An antibody Fv against a Kocuria ImmA/IrrE family metallo-endopeptidase

The surface we are looking at is a stretch of helices and loops where hydrophobic patches lie among charged side chains. It belongs to an ImmA/IrrE family metallo-endopeptidase from Kocuria, and an antibody Fv covers it. All the structures and binding effects that follow are computed, not measured.

Here is the target: MYDPWEHAEQLGLSVRYTPSLGTMGLYEHGTIWLLPDMAQRVERCVLAHELSHAVHGDEPTNDRALYARREQRADREAARWLISEGDLRRCAQMTDDMGAWALELDVTGWILTARLQDLEKENAA

And here is the starting antibody: VH: EVQLVQSGAEVKKPGASVKVSCKASGYNFTKYNLHWVRQAPGQGLEWIGGIYPRQGTAIYRRKFQGRVTMTADTSTSTVYMELSSLRSEDTAVYYCAREYDAGLAYWGQGTLVTVSS VL: DVQVTQSPSSLSASVGDRVTITCRSSQSFGHRRLDFFASWYLHKPGKAPQLLIYEAFIRASGVPDRFSGSGSGTDFTLTISSLQPEDFATYYCMQGESKIFTFGQGTKVEIK

Co-folded model of the target and the binder:
């Protein structure tokens, strides 16, 4: 099972917490900053998202179009790391309740949505 | 067994201040944010602000900025909300609620604050 | 501040009906937001609000499966698949952005 804390360690990244962060997570210069006191399910998804920025060397930008594309890629990539196709098939065999899928897979609703949208695009192609 | 127990009802005159307490139990007080929500008679729910007890950092809805102060006392696991310069429109039931995954899963019993001349 | 509008403001329905309530924020962000979630609440007079749905479609513990949520971005929906007598209440959505949260104005559901 993918573990974003192990992934951060393998990349040599620092993970630090500050309550004054204006968002849930931020990557900047080899450090991932997280908002403290998030549920572990939320934190692991936020960390995976920021790891995508780290892997691609994304630095803060004022370009709104670039920012939006990077955010979409980060959600898509984090969702692929956190949720396999096998995970989705297993969940679909058990229930059609996607809220239950998010809890079963230990992910946020946003990450599950990103994974499903990613699969929808692949199937349309 | 998360519990949020609020202070009792208050009657105030216009221009006064009120301070409502919310005592938390059954969880690690500093790990979760607390929020204040009110409902005036005949009105909907209105979010006032939230507090991060670990640092005592609070964020308020703009409408209340300058009139509201939220504080936390970790030694007693209690959050306070003080609303100043009270108006009759501030008559409402005030709830504290604990955040879980951006949902407000646990609620206090509510505190009626009545502002009348 | 973000405005959040629910539709309809009130409705009357019979037991067994399918009920749909929508929630729309005044702003579109044009990208995914890790800190933007929608949640749904049931509120009866004299009682504290009860969380039904969080993160748009995750049912809170103990909430019957006739309640479901959907949507993303600025548009969210609560569905009650088969209305029960105990579902007479006012329903609120709450949407957030950057740790600022806004409730919709509410939808009163009356049982005929």
């Amino acid at each position: 099972m993918y573990d974003p804390w192990e992934h951060a360690e393998q990349l040599g990244l620092s993970v630090r917490y500050t309550p004054s962060l204006g968002t849930m997570g931020l990557y900047e210069h080899g450090t991932i900053w997280l908002l403290p006191d998030m549920a572990q399910r939320v934190e692991r998804c936020v960390l995976a998202h920021e790891l995508s920025h780290a892997v691609h060397g994304d630095e803060p930008t004022n370009d709104r179009a670039l920012y939006a594309r990077r955010e979409q890629r980060a959600d898509r990539e984090a969702a692929r790391w956190l949720i396999s196709e096998g995970d989705l098939r297993r969940c679909a065999q058990m229930t059609d309740d996607m809220g239950a899928w998010a809890l079963e897979l230990d992910v946020t609703g946003w990450i599950l949505t990103a994974r499903l949208q990613d699969l929808e695009k692949e199937n349309a192609a | 067994e998360v519990q949020l127990v609020q202070s009792g009802a208050e009657v105030k005159k216009p221009g006064a201040s009120v301070k409502v307490s919310c005592k938390a139990s059954g969880y690690n007080f500093t790990k979760y944010n607390l929020h204040w929500v009110r409902q005036a008679p005949g009105q909907g729910l209105e979010w006032i602000g939230g507090i991060y007890p670990r640092q005592g950092t609070a964020i308020y809805r703009r409408k209340f900025q300058g009139r509201v102060t939220m504080t936390a006392d970790t030694s007693t696991s209690t959050v306070y909300m003080e609303l100043s310069s009270l108006r009759s429109e501030d008559t409402a039931v005030y709830y504290c609620a604990r955040e879980y995954d951006a949902g407000l899963a646990y609620w206090g019993q509510g505190t009626l604050v009545t502002v009348s001349s | 501040d973000v405005q959040v509008t629910q539709s309809p403001s009130s409705l009357s329905a019979s037991v067994g009906d399918r009920v749909t309530i929508t929630c729309r924020s005044s702003q579109s962000f044009g990208h995914r937001r890790l800190d933007f979630f929608a949640s749904w609440y049931l509120h009866k007079p004299g009682k504290a609000p009860q969380l039904l749905i969080y993160e748009a479609f995750i049912r809170a513990s103990g909430v019957p499966d006739r309640f479901s949520g959907s949507g993303s971005g600025t548009d969210f929906t609560l569905t009650i698949s088969s209305l029960q007598p105990e579902d007479f209440a006012t329903y609120y959505c709450m949407q957030g952005e950057s740790k600022i949260f806004t409730f919709g104005q509410g939808t009163k559901v009356e049982i005929k």

H: and L: mark the heavy and light chains, target residues have no prefix, and numbering is sequential along each chain. At the start, CDR-L2 lies against the region from Asp97 to Leu112, CDR-L1 reaches Met24, Tyr67, Asp75 and Trp110, and the heavy chain meets Pro19, Arg41 and Val42. Each variant is built on and compared with the current lead, the best design so far.

(1) We begin with L:Arg33 to Lys and L:Leu34 to Gln in CDR-L1. The arginine grazes Trp110, and the leucine has no stable contact. Predicted affinity is essentially unchanged, so we keep the starting design. L:Gln34 rests on Met24, and L:Arg32 gains salt bridges to Glu50 and Glu71 and a hydrogen bond to the Gly25 backbone, all without apparent net benefit.

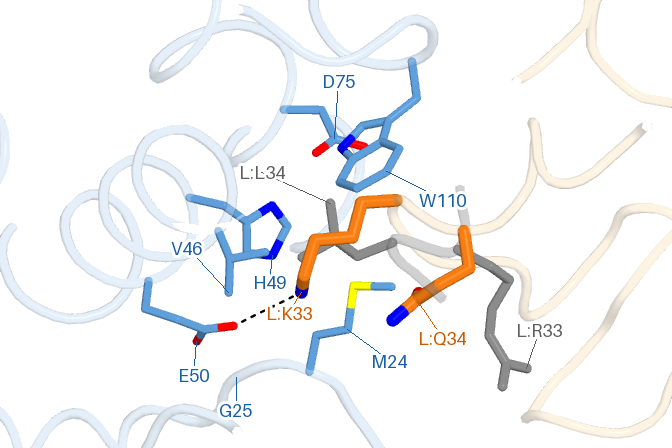
L:Arg33 to Lys and L:Leu34 to Gln near Met24 and Trp110, with old side chains gray, new ones orange and target residues blue. Each close-up shows one of several predicted models, with close polar atoms joined by dashes; the description keeps to bonds found in a majority of the models.

(2) At the same positions we try L:Arg33 to Pro and L:Leu34 to Tyr, adding L:Ser98 to Ala at a noncontacting CDR-L3 site. Predicted affinity increases, and this becomes the current lead. The pose shifts, L:Tyr34 settles against Met24 and Trp110, and L:Arg32 makes the same bonds as in variant 1. Those bonds were not enough there, so aromatic packing or a proline-stiffened loop may make the difference.

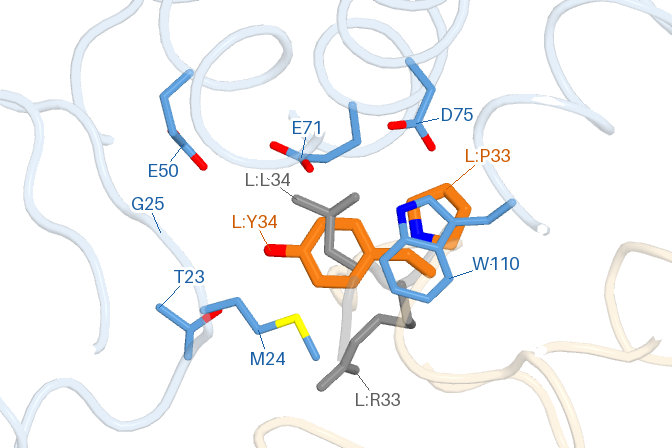
L:Arg33 to Pro and L:Leu34 to Tyr near Met24, Glu71 and Trp110.

(3) Next come H:Lys31 to Ser, H:Tyr52 to Phe and L:His31 to Asp. The tyrosine rests on Pro19, while the lysine skims Asp37 and the histidine Tyr67. This variant is predicted to bind more weakly, and we set it aside. Both heavy-chain positions lose contact, which may outweigh the packing gained by the light chain.

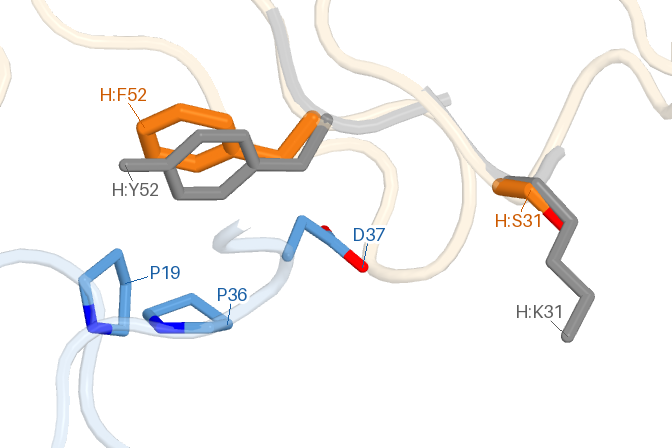
H:Tyr52 to Phe and H:Lys31 to Ser near Pro19 and Asp37, with the old binder overlaid on the new pose.

(4) Now take H:Gln55 to Tyr, L:Phe29 to Pro and L:Lys99 to Val. The old residues touch Pro19, Arg64 and, faintly, Leu35, respectively. The combination is predicted to be advantageous, and we carry it forward. In CDR-H2, H:Tyr55 spans Pro19 and Pro36, while L:Val99 fits against Gly22 and Leu35. Better coverage of this nonpolar patch probably outweighs the lighter contact of L:Pro29 with Arg64.

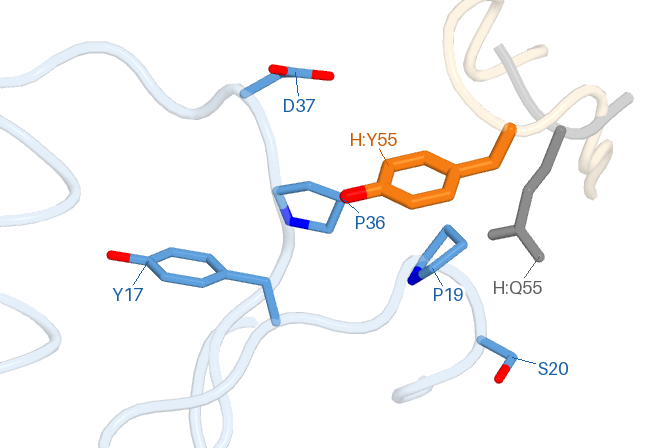
H:Gln55 to Tyr beside Pro19 and Pro36.

(5) This variant combines H:Arg54 to Lys, L:His31 to Asp and L:Arg32 to Ser. H:Arg54 pairs with Asp37, L:His31 brushes Tyr67, and L:Arg32 engages Gly25, Glu50, Tyr67 and Glu71. Predicted affinity decreases sharply, so the current lead stands. L:Asp31 pairs with Arg64, but the lysine and serine hardly reach the target. Losing three salt bridges is the likely cost.

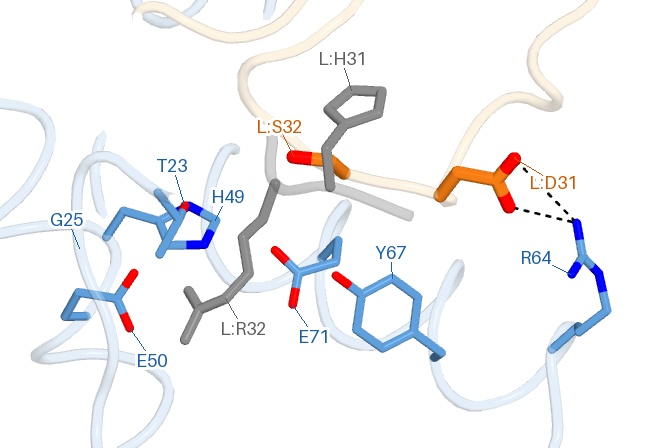
L:Arg32 to Ser and L:His31 to Asp among Glu50, Arg64 and Glu71.

(6) We turn to H:Asn33 to Val and, in CDR-H3, H:Asp101 to Glu. The asparagine grazes Asp37; the aspartate holds Arg41 through a salt bridge and a backbone hydrogen bond. The variant is predicted to bind more tightly and becomes the current lead. H:Glu101 keeps only the salt bridge, and H:Val33 has no lasting contact, so the contacts do not explain the gain.

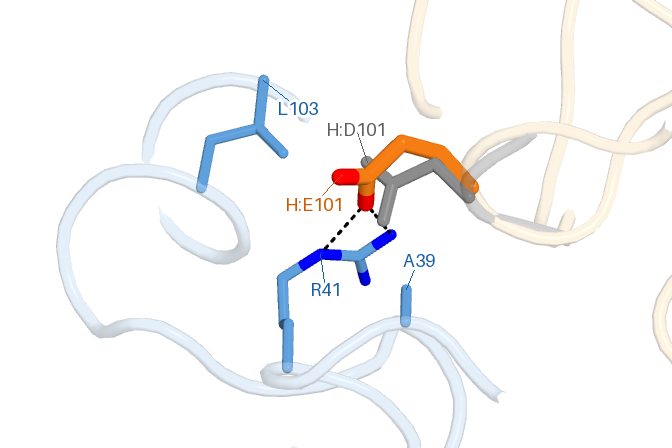
H:Asp101 to Glu beside Ala39 and Arg41.

(7) Consider H:Tyr52 to Thr, L:Tyr34 to Leu and L:Glu55 to Thr. The first tyrosine covers Pro19 and Pro36, the second Met24, His49 and Trp110, and the glutamate bonds to Arg41 and the Gly109 backbone. Together they are predicted to be severely damaging, and we drop them. The smaller residues lose all those contacts, and any of the losses could contribute.

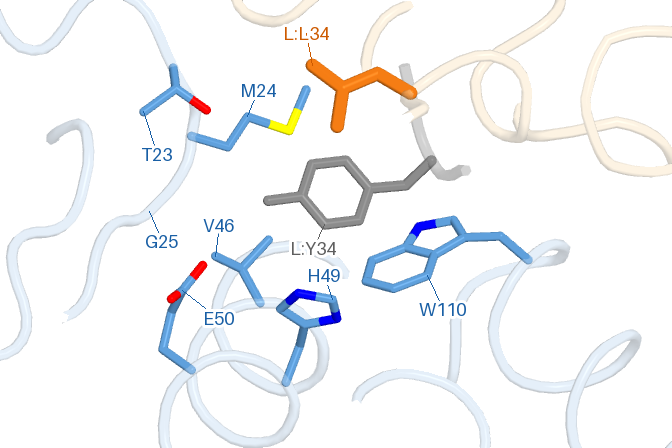
L:Tyr34 to Leu near Met24, His49 and Trp110.

(8) Here we make L:Pro29 to Thr, L:Tyr34 to Gly, L:Ala38 to Trp and L:Val99 to Thr. The proline meets Arg64, the tyrosine the Met24 patch, and the valine Gly22 and Leu35; the alanine has no target partner. Predicted affinity decreases steeply, and the current lead stays. Of the new residues, only L:Thr99 even grazes the target. Lost packing probably matters, and glycine may also loosen CDR-L1.

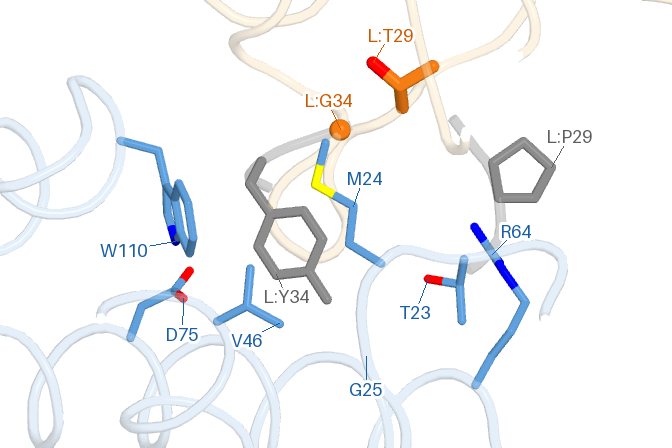
L:Tyr34 to Gly and L:Pro29 to Thr with Met24, Arg64 and Trp110.

(9) H:Tyr55 to Phe alters the ring over Pro19 and Pro36, and L:Pro29 to Glu the residue against Arg64. The pair is predicted to be tolerated, without a gain, and is not kept. Phenylalanine covers both prolines, suggesting that the hydroxyl is dispensable. The glutamate only brushes Arg64, despite their opposite charges.

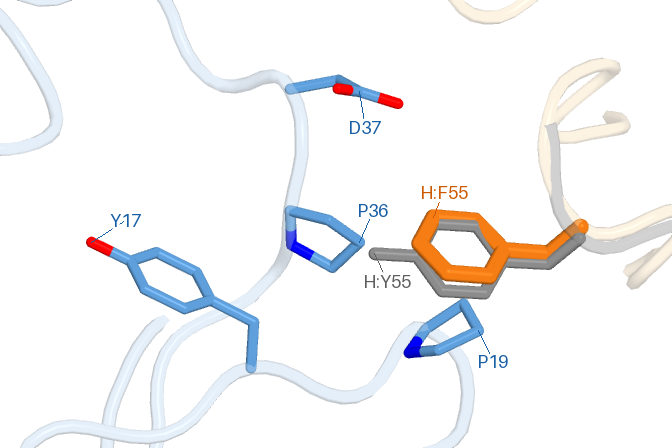
H:Tyr55 to Phe beside Pro19 and Pro36.

(10) Next we have L:Gly30 to Tyr, L:Pro33 to Met and L:Arg59 to Ile. The glycine backbone bonds to Tyr67, the proline skims Glu71 and Asp75, and the arginine pairs with Asp97. The result is predicted to bind far more weakly and is discarded. L:Tyr30 reaches Ala68 and L:Met33 reaches Trp110, but this packing apparently cannot replace the lost hydrogen bond and salt bridge. Removing glycine and proline may also disturb the loop.

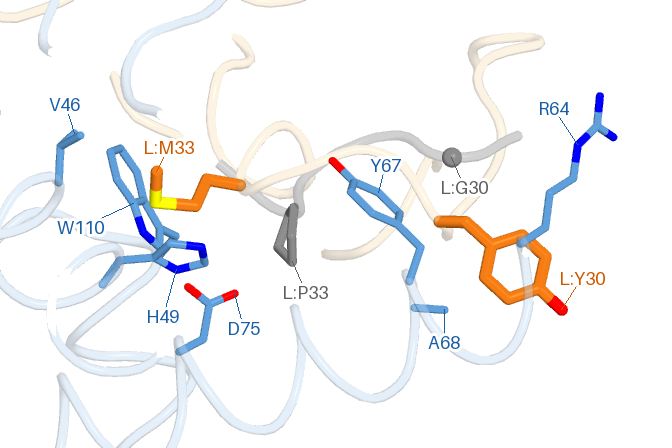
L:Pro33 to Met and L:Gly30 to Tyr near Tyr67, Ala68 and Trp110.

(11) We now combine H:Lys31 to Arg, H:Thr57 to Ile, L:Arg32 to Asn and L:Tyr34 to Phe. In that order, the old residues graze Asp37, rest on Pro19, bridge Glu50 and Glu71, and cover the Met24 patch. Predicted affinity decreases greatly, so none is retained. H:Arg31 gains a salt bridge to Asp37, and the isoleucine and phenylalanine preserve their packing. That leaves L:Asn32, which loses both bridges and the Gly25 bond, as the main suspect.

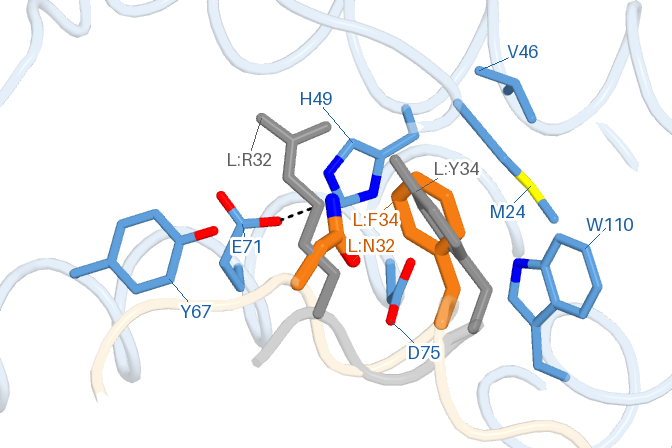
L:Tyr34 to Phe and L:Arg32 to Asn near Met24, Glu71 and Trp110.

(12) L:Arg32 to Ser and L:Val99 to Thr revisit the residues facing the two glutamates and the Gly22 and Leu35 patch. This is predicted to be damaging, and the current lead holds. Serine hydrogen-bonds to Tyr67 and Glu71, while threonine keeps Leu35 but loses Gly22. Neutral hydrogen bonds seem a poor replacement for arginine at an acidic site, though the threonine may share the blame.

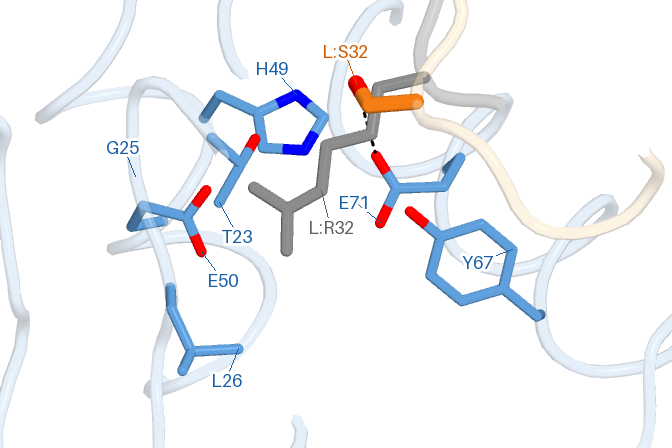
L:Arg32 to Ser among Glu50, Tyr67 and Glu71.

(13) Now come L:Ile58 to Tyr, L:Arg59 to Ala and L:Ala98 to Thr. The isoleucine sits on Gly99, Ala102 and Leu103, the arginine pairs with Asp97, and the alanine meets Thr23. The variant is predicted to bind much more weakly and is dropped. No reliable pose emerges, so we can only speculate that tyrosine crowds the helix or that the salt bridge is missed.

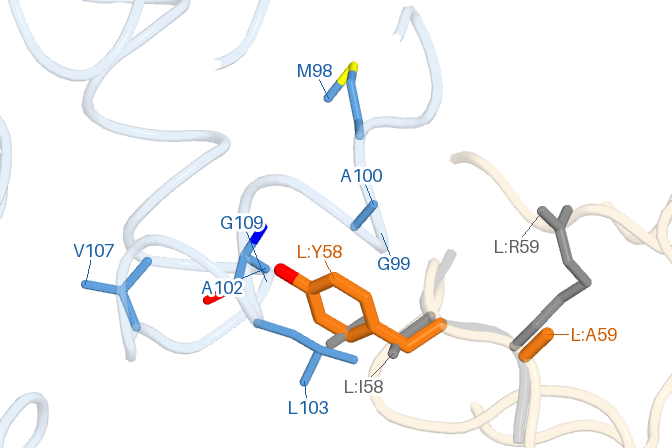
L:Ile58 to Tyr and L:Arg59 to Ala near Gly99, Ala102 and Leu103, with the variant overlaid on the earlier pose.

(14) We return to H:Lys31 to Ser and H:Tyr52 to Phe, this time with H:Leu104 to Phe and L:Glu97 to Tyr. The lysine grazes Asp37, H:Tyr52 covers Pro19 and Pro36, and the other two lack stable contacts. Predicted affinity increases, and all four enter the current lead. H:Phe52 adds Leu35, while H:Tyr100 and H:Glu101 close onto Ala39. H:Phe104 and L:Tyr97 stay off the target but may reshape the loops. The first two substitutions also appear in variant 3, so their partners seem to matter.

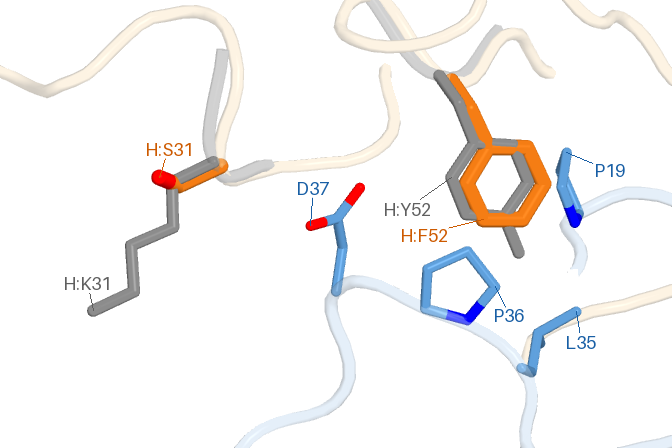
H:Tyr52 to Phe and H:Lys31 to Ser near Pro19, Leu35, Pro36 and Asp37.

(15) Take H:Ala105 to Gly, at a noncontacting site, with L:His31 to Asp, where histidine brushes Tyr67. Predicted affinity stays about level, and we keep the current lead. L:Asp31 pairs with Arg64 and L:Tyr34 gains contacts, including a hydrogen bond to Glu50, but L:Arg32 lets go of Glu50 and Gly25. These changes plausibly cancel.

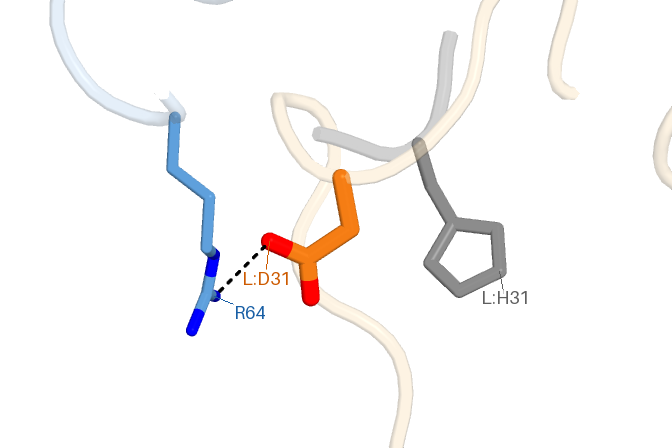
L:His31 to Asp beside Arg64.

The best design is variant 14, which also carries the substitutions of variants 2, 4 and 6. It has a confidently modelled interface and is predicted to bind far more tightly than the start.

Here is its sequence: VH: EVQLVQSGAEVKKPGASVKVSCKASGYNFTSYVLHWVRQAPGQGLEWIGGIFPRYGTAIYRRKFQGRVTMTADTSTSTVYMELSSLRSEDTAVYYCAREYEAGFAYWGQGTLVTVSS VL: DVQVTQSPSSLSASVGDRVTITCRSSQSPGHRPYDFFASWYLHKPGKAPQLLIYEAFIRASGVPDRFSGSGSGTDFTLTISSLQPEDFATYYCMQGYAVIFTFGQGTKVEIK

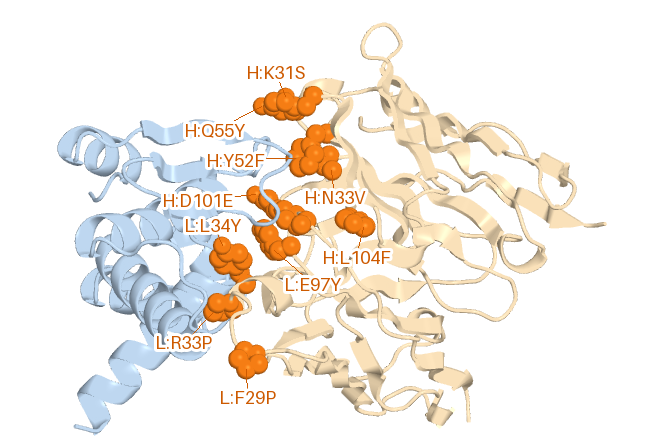
The final complex, with the target pale blue, the binder pale orange and side chains that differ from the start as orange spheres.

So what does this target want? Because the substitutions come in groups, the role of each is an inference. The predictions favor arginine at L:32, facing Glu50 and Glu71, and an aromatic ring at L:34, over Met24 and Trp110. They favor nonpolar coverage of Pro19, Gly22, Leu35 and Pro36, with rings at H:52 and H:55 and valine at L:99. They also favor keeping glutamates at H:101 and L:55 around Arg41, arginines at H:54 and L:59 opposite Asp37 and Asp97, and the hydrophobic L:Phe57 and L:Ile58 against the helix around Gly99.

The predictions argue against shrinking the aromatic side chains or trading established salt bridges for neutral residues. Nor does an extra charge pair guarantee progress: no variant that adds one at H:31 or L:31 is predicted to bind more tightly.